Scientist: An arginine sits on a loop of our target, a transcription activator effector binding protein from Bacillota, beside a surface of strands and helices. The target sequence is MIESGKEFIMENVLSLRKKMTQKELDNQLEKIGEFLQNNGATQAGPIVTVTFGIETKEREPLLDMEILVPMDKELELSGDYVFKPLFRITNAVYARHKGNPADLQRTYNEMILFIQENNLQQITVGYNVLINEPMPGLTLDDMIIDVYIGINPNIL

The starting nanobody, numbered sequentially along its chain, is QVQLQESGGGLVQAGGSLRLSCTTSGLISSINVYSWFRQAPGEEREFVGAIDGEDGSTDYADSVKGRFTISRDNAKNTFYLQMNSLKTEDTAVYYCAAWKAGEYPYAGVTYYWGQGTQVTVSS

The predicted pose of the binder on its target:
């Protein structure tokens, strides 16, 4: 089911924006987990990923993306990590993707059709909220990803 | 589901030639890059070469340049790795792969991998 007028909010967010390959992304997620543990903090909600662009002429795809990790407390951040006291998506088109992330493009295509059919104006890229993370006993086919796409509130 | 299937692996003497095929099944559209990788025992998977899905331009690892050629047959949904002047160092499991970039507002990148085919080059 695709819905409009949806909102998503996180507080105390560690943000990393970087161009990276899939291997680098895996490494960065691991480093963020270690950073939180070493600083006595825990992940306070789902991780959000955002892709702003993909360079397609490389031997491997290079993604311009942001990783957003909500923490249970404010931390002093350094290097490439940026603290965001609040991360908020408002007035969004929303869909829940159940299943393998390899099929996520199908969910996005349905959302784009919904936006077009309702004469809405998209103003953001898609935000992928990783509701469950892989763990023993769960496969990629069991994943749940909520997708939010921001809509211009000034077009009614 | 979408799958890639390698064929054509086997045993060949050094200096010989072998052609690997990778056939796609399922609906794959707008593939950005078709590629070959290989993995020798105890080693990380390494890039061999790639062909751009739109303009057909190719890129190769230095270790295989001038000896290996990638080509595509869109009518058969198949791409190939022609391996000439094979060396014992080319012994590995060869994987075909493809990736497709999501379209704006971006679903990310989808990778498709084959199961691998053994190539053994004897002296």
């Amino acid at each position: 089911m695709i819905e409009s007028g949806k909102e998503f909010i996180m507080e105390n967010v560690l943000s990393l924006r970087k161009k990276m390959t899939q291997k680098e992304l895996d490494n960065q997620l691991e480093k963020i987990g270690e950073f939180l543990q070493n600083n006595g903090a825990t992940q306070a909600g789902p991780i959000v990923t955002v892709t702003f662009g993909i360079e397609t002429k490389e031997r491997e795809p290079l993604l311009d993306m942001e990783i957003l990790v909500p923490m249970d407390k404010e931390l002093e951040l350094s290097g490439d990590y940026v603290f965001k006291p609040l991360f908020r998506i408002t007035n969004a088109v929303y869909a829940r993707h159940k299943g393998n992330p390899a099929d996520l493009q199908r969910t996005y295509n349905e959302m784009i059709l919904f936006i077009q059919e309702n004469n809405l104006q998209q103003i953001t890229v898609g935000y992928n909220v990783l509701i469950n993370e892989p763990m023993p006993g769960l496969t990629l086919d069991d994943m749940i990803i909520d997708v939010y796409i921001g809509i211009n509130p000034n077009i009614l | 589901q979408v799958q890639l299937q390698e064929s054509g692996g086997g045993l060949v003497q050094a200096g010989g030639s072998l052609r690997l095929s990778c056939t796609t099944s399922g609906l794959i559209s707008s593939i950005n890059v078709y590629s070959w990788f290989r993995q020798a025992p105890g080693e990380e998977r390494e890039f061999v070469g790639a062909i751009d899905g739109e303009d057909g331009s190719t890129d190769y690892a230095d270790s295989v340049k001038g000896r290996f050629t990638i080509s595509r047959d869109n009518a058969k949904n198949t791409f190939y790795l022609q391996m000439n002047s094979l060396k014992t160092e080319d012994t590995a499991v060869y994987y075909c792969a493809a990736w497709k970039a999501g379209e704006y507002p971006y679903a990310g990148v989808t990778y498709y991998w084959g199961q691998g085919t053994q190539v053994t080059v004897s002296s």

Colleague: That arginine is target R59. All structures and binding effects here are model predictions, so experiments might show something different.

Scientist: The first step is D55->Y, in the binder's CDR2. What is its predicted effect on binding?

Colleague: Negative. D55 forms a salt bridge with target K57, and the tyrosine variant has no reliable pose. Losing the charge or adding bulk may be responsible.

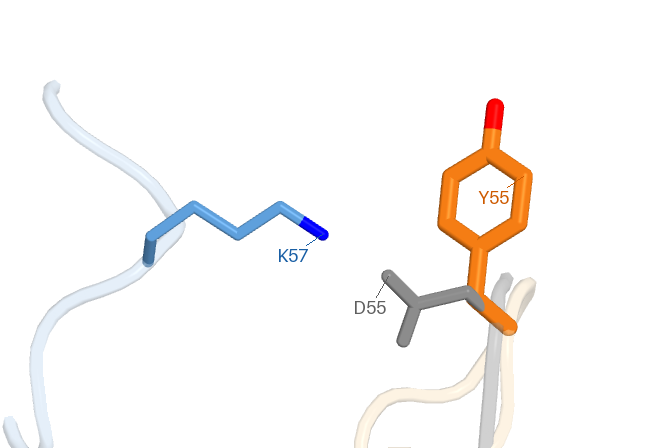
D55->Y overlaid on the earlier pose near target K57, with the old side chain gray, the new one orange and target residues blue. In every panel, a dashed line is a polar contact in that particular model; a bond that most other predictions lack is treated as absent in the text.

Scientist: Would Y106->E, in CDR3, be preferred over the starting design?

Colleague: Yes, it is predicted to bind better. The tyrosine lies on target T51, F52, G53 and I54. Glutamate instead rests against target Y108 and G126 and hydrogen bonds to G126's backbone, while its own backbone bonds to N128. Binder Y104 also gains contact with target Q105. The loop seems to find a better seat, anchored by polar bonds. This becomes the working design.

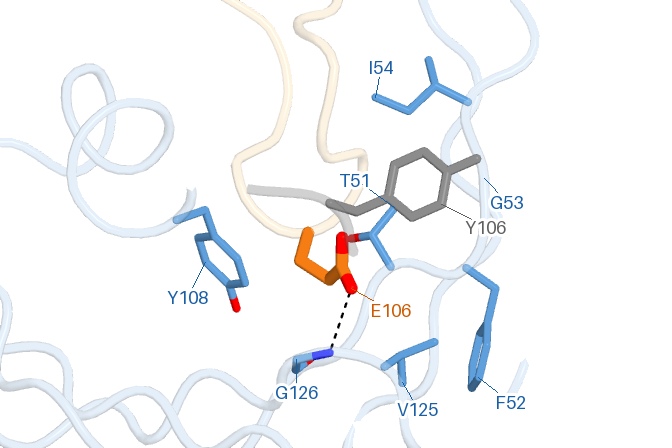
Y106->E with target T51 to I54, Y108, V125 and G126.

Scientist: Does binding get worse or better with D55->N and E103->K together?

Colleague: Far worse, by prediction. D55 pairs with target K57, and the backbone of E103, in CDR3, bonds to target Q105. The variant has no dependable pose. Both edits remove negative charge, but their effects can't be separated.

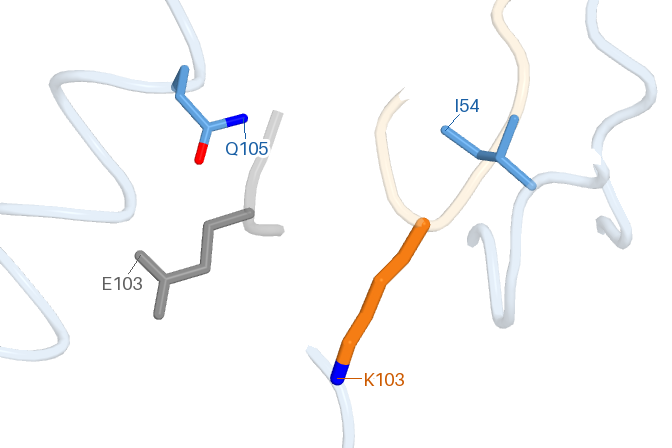
E103->K overlaid on the earlier pose, with target I54 and Q105.

Scientist: What is the predicted effect of V109->L, in CDR3?

Colleague: Negative. Valine touches target I54 and P61. Leucine keeps those and reaches L63, while framework F37 meets target E60. The contacts don't explain the decline.

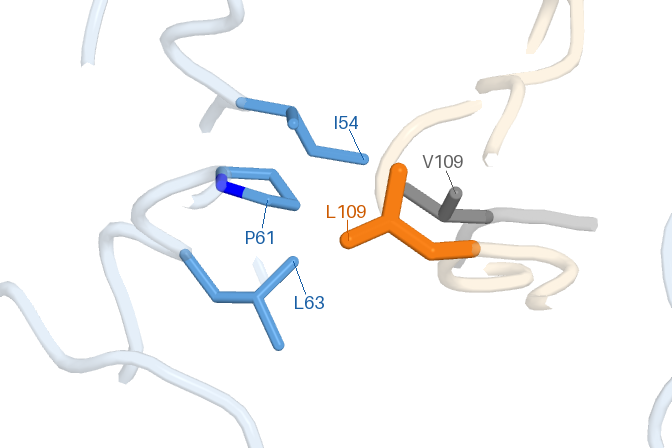
V109->L with target I54, P61 and L63.

Scientist: Would E106->K be preferred over the working design?

Colleague: No, it is predicted to bind far worse. Glutamate bonds to target G126 and N128, whereas lysine leaves no credible pose. Its ammonium group can't accept a hydrogen bond from a backbone amide, which may be the trouble.

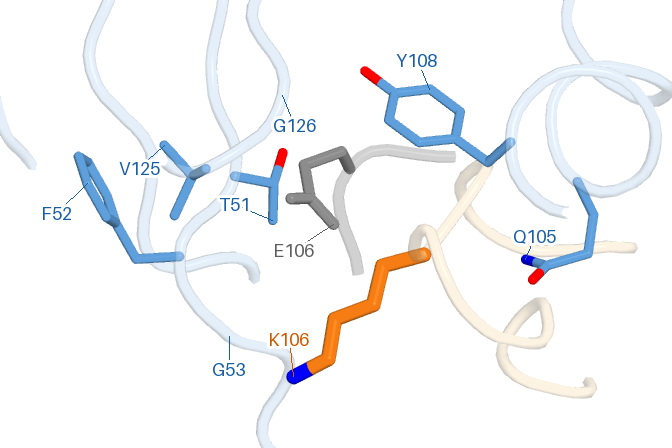
E106->K overlaid on the earlier pose, with target Y108, V125 and G126.

Scientist: Is binding worse or better with N32->Y, in CDR1, plus V109->I?

Colleague: Worse, the predictions say. N32 rests on target T56, but tyrosine finds no lasting contact. Isoleucine touches target I54 and P61, as valine does. Binder D52 and D55 lose their salt bridges to target K57, and binder W99 leaves target E60. Either edit could be responsible.

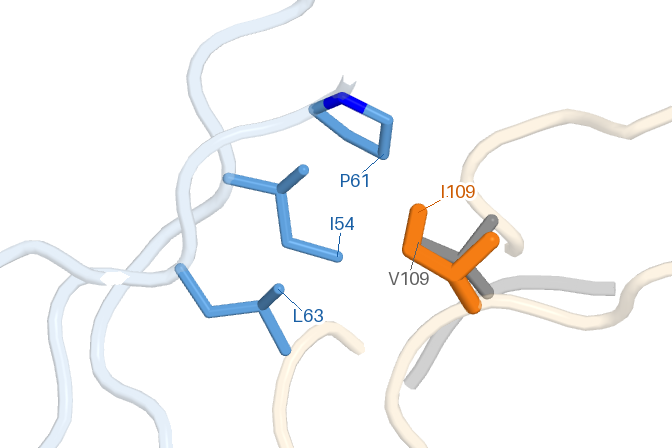
V109->I with target I54, P61 and L63.

Scientist: What is the expected effect of N32->R?

Colleague: Positive. Instead of resting on target T56, the long arginine hydrogen bonds to the backbone of I54. Binder V33 and A50 now pack against target R59, and binder W99 bonds to its backbone. The salt bridges to target K57 disappear, so they are evidently dispensable in this arrangement. A snugger fit around R59 may outweigh them. R32 joins E106 in the working design.

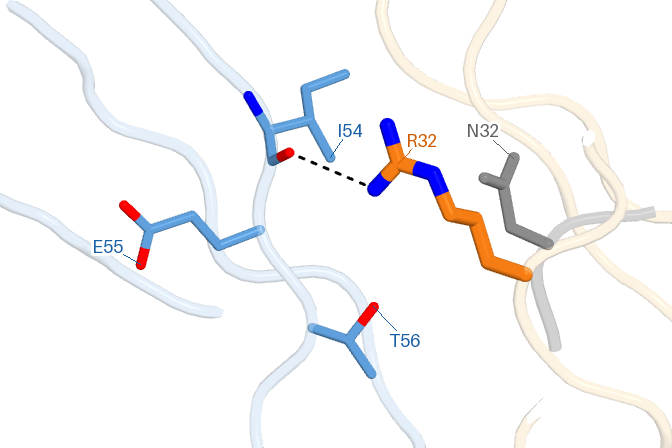
N32->R with target I54, E55 and T56.

Scientist: Would V109->Y be preferred over that?

Colleague: No, the working design is predicted to bind better. The ring trades target I54 for L63 and keeps P61. Binder S57 gains a hydrogen bond to target R59, but binder F47 and D59 lose their hold on it, and binder Y104 loses its backbone bond to target Q105. Accommodating the ring here may unsettle the wider interface.

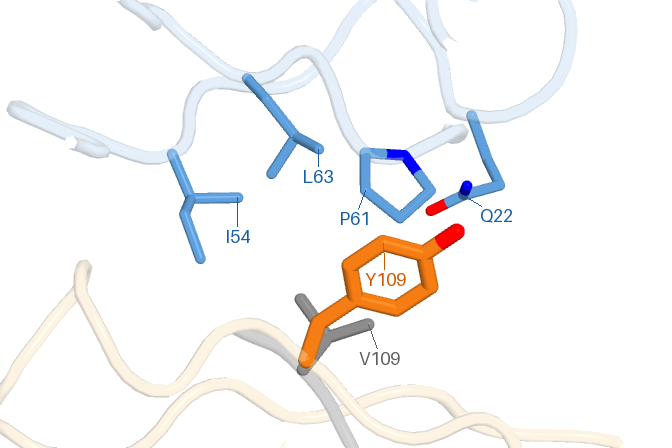
V109->Y with target Q22, I54, P61 and L63.

Scientist: Does A50->F, in CDR2, make binding worse or better?

Colleague: Far worse, as modelled. Alanine touches target R59, while phenylalanine spreads across K57, E58 and R59. Salt bridges to target K23 and K57 return, but binder R32 and W99 lose their bonds to the target backbone, and binder V33 leaves R59. The ring probably crowds a tight fit.

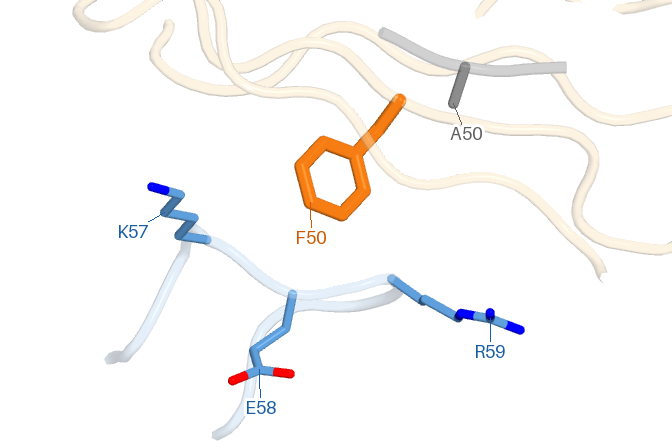
A50->F with target K57, E58 and R59.

Scientist: What is the computed effect of A101->M, in CDR3?

Colleague: Strongly negative. Both side chains touch target I54, and binder T110 gains target A102. But binder R32 loses its bond to I54, and binder V33 and A50 come off target R59. The longer side chain may push the binder out of position.

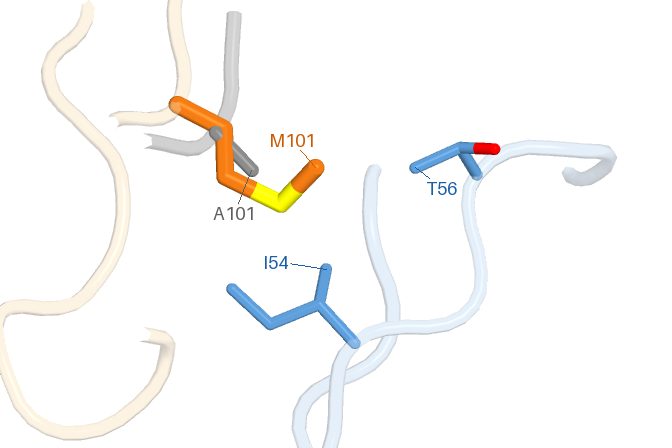
A101->M with target I54 and T56.

Scientist: Would D59->N, in the binder's CDR2, be preferred?

Colleague: No, predicted binding is far worse. Aspartate forms a salt bridge with target R59, while asparagine only grazes E58 and R59. Binder V33 and A50 also leave R59, and binder R32 switches its bond from target I54 to T56. Since the shape hardly changes, the charge appears to matter.

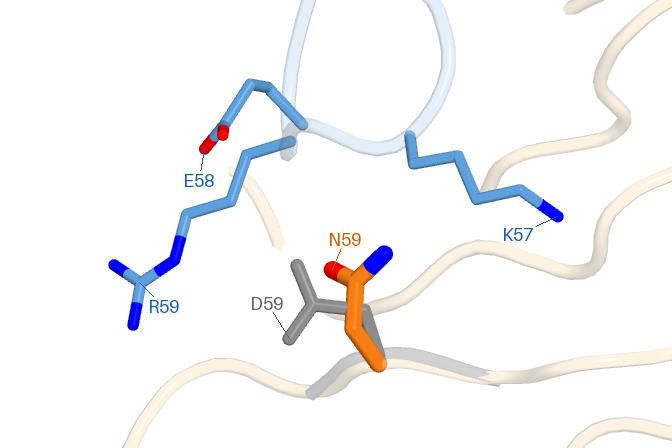
D59->N with target K57, E58 and R59, the old binder overlaid on the new pose.

Scientist: Is binding worse or better with W99->L and E106->S, both in CDR3?

Colleague: It is expected to be far worse. Tryptophan covers target T56, E60 and P61 and bonds to R59's backbone; leucine keeps only P61. Serine preserves glutamate's contacts and adds a bond to target T51's backbone. Binder R32, V33 and A50 lose their holds on target I54 and R59. I suspect the missing ring, though neither edit is isolated.

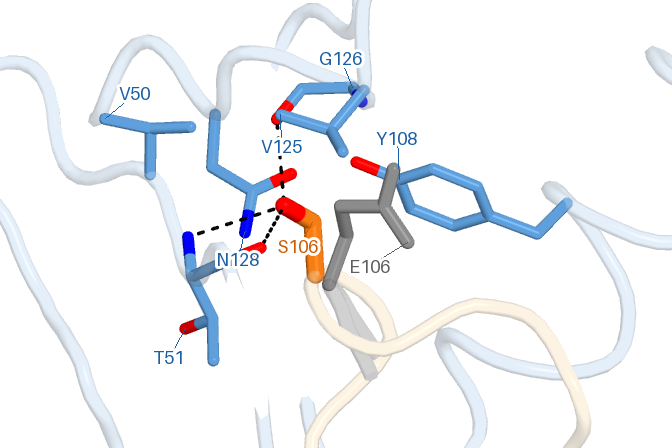
E106->S with target T51, Y108, G126 and N128.

Scientist: What is the predicted effect of A101->F?

Colleague: Strongly negative. The ring adds target T56 to alanine's I54 contact, and binder D55 regains target K57. Yet binder R32, V33 and A50 lose the same contacts as with methionine, suggesting there is little room here.

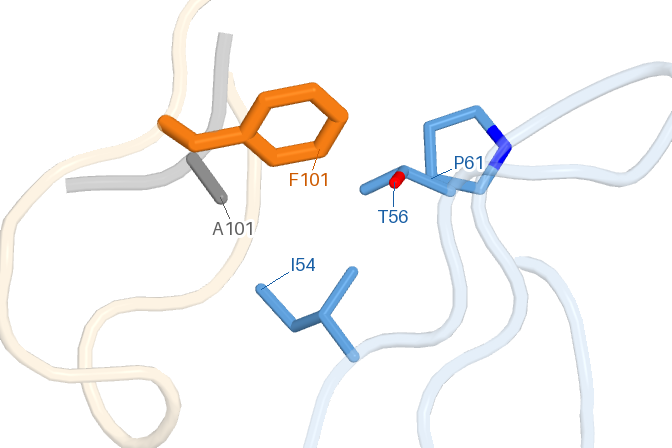
A101->F with target I54, T56 and P61.

Scientist: Would V33->I, in CDR1, be preferred?

Colleague: No, it is predicted to bind far worse. Valine sits against target R59, but isoleucine meets K57. Binder R32 leaves target I54 and ends up beside K57, positive against positive, while binder A50 and W99 lose R59. Even one extra carbon seems enough to shift the fit.

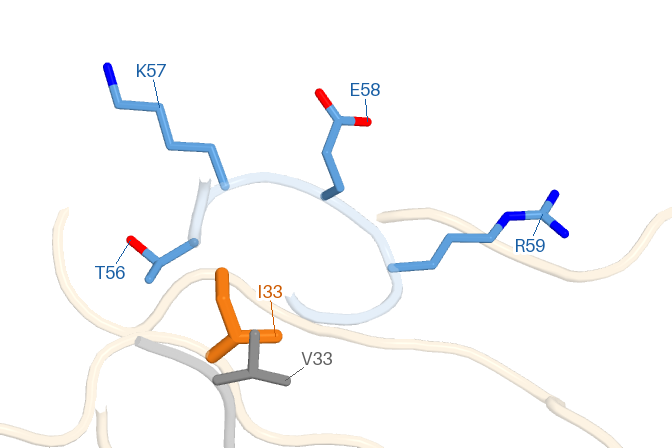
V33->I with target T56, K57, E58 and R59.

Scientist: Does G108->W, in the binder's CDR3, make binding worse or better?

Colleague: Far worse, by prediction. Glycine only brushes target I54, whereas tryptophan reaches L25 and M65, and binder E106 gains target V125. Those contacts don't account for the result. Perhaps the loop needs glycine's backbone freedom.

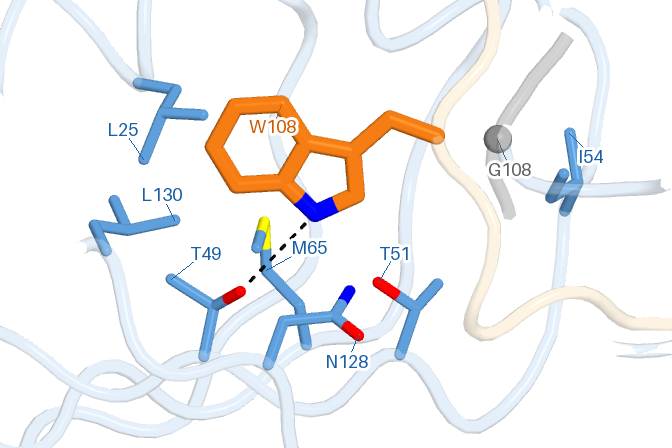
G108->W with target L25, I54 and M65.

Scientist: What is the expected effect of D59->T in the binder?

Colleague: Strongly negative. Threonine can't replace aspartate's salt bridge to target R59, and no reliable pose emerges. As with asparagine, the missing charge is the likely cause.

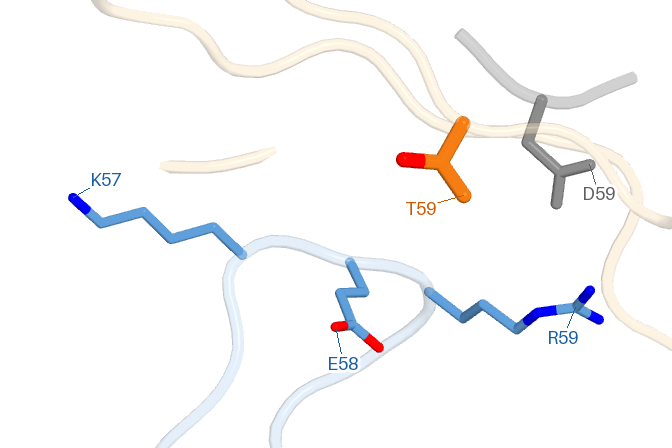
D59->T overlaid on the earlier pose, with target K57, E58 and R59.

Scientist: Would E103->P with V109->Y be preferred over the working design?

Colleague: Yes, the pair is predicted to bind better. Proline gives up E103's backbone bond to target Q105 and scarcely touches it. Tyrosine again trades target I54 for L63 while keeping P61. Binder W99 gains target I54, binder Y104 bonds to target N109, and binder A107 meets target Y108, although binder P105 leaves I54 and binder Y111 leaves P61. Tyrosine alone lowers predicted binding, so proline makes the difference, perhaps by shaping the loop to accommodate the ring. Proline isn't tried alone. Both edits are kept.

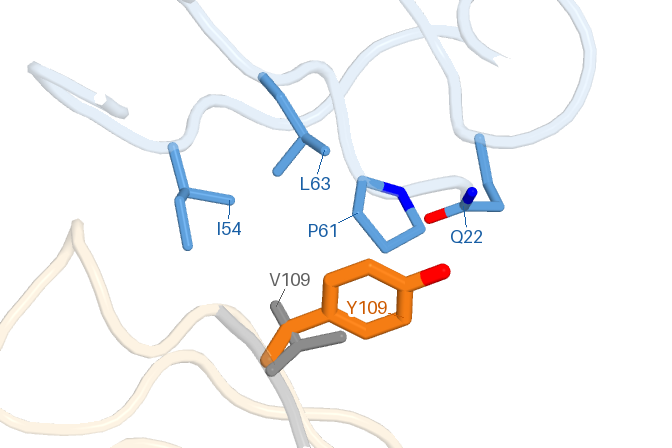
V109->Y with target Q22, I54, P61 and L63.

Scientist: Which design is best overall?

Colleague: The one carrying N32->R, E103->P, Y106->E and V109->Y. It is predicted to bind far better than the start, with a confidently modelled interface. Its sequence is QVQLQESGGGLVQAGGSLRLSCTTSGLISSIRVYSWFRQAPGEEREFVGAIDGEDGSTDYADSVKGRFTISRDNAKNTFYLQMNSLKTEDTAVYYCAAWKAGPYPEAGYTYYWGQGTQVTVSS

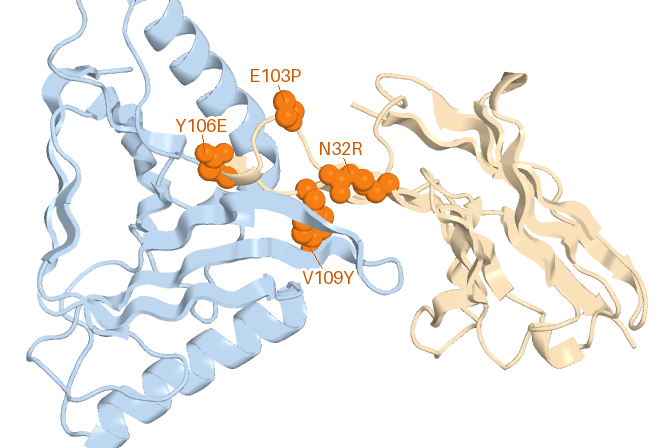
The final complex, with the target pale blue, the binder pale orange and side chains differing from the start as orange spheres.

Scientist: So what does this target want from a binder?

Colleague: The predictions favor a close fit around target R59: a negative charge at binder 59, compact V33 and A50, and packing from F47. Along the neighboring strands, they favor binder R32 bonding to target I54's backbone, a small A101, and probably the broad ring of W99.

In CDR3, they favor E106 bonding to target G126 and N128, with binder Y104 and A107 against the helix carrying target Q105 and Y108. Binder Y109, on target P61 and L63, is favored only alongside P103.

They argue against extra bulk at binder 33, 50, 101 and 108, lysine at 106, and neutralizing 59. Added contacts alone are a poor guide, especially when they cost the hold on target R59 and I54.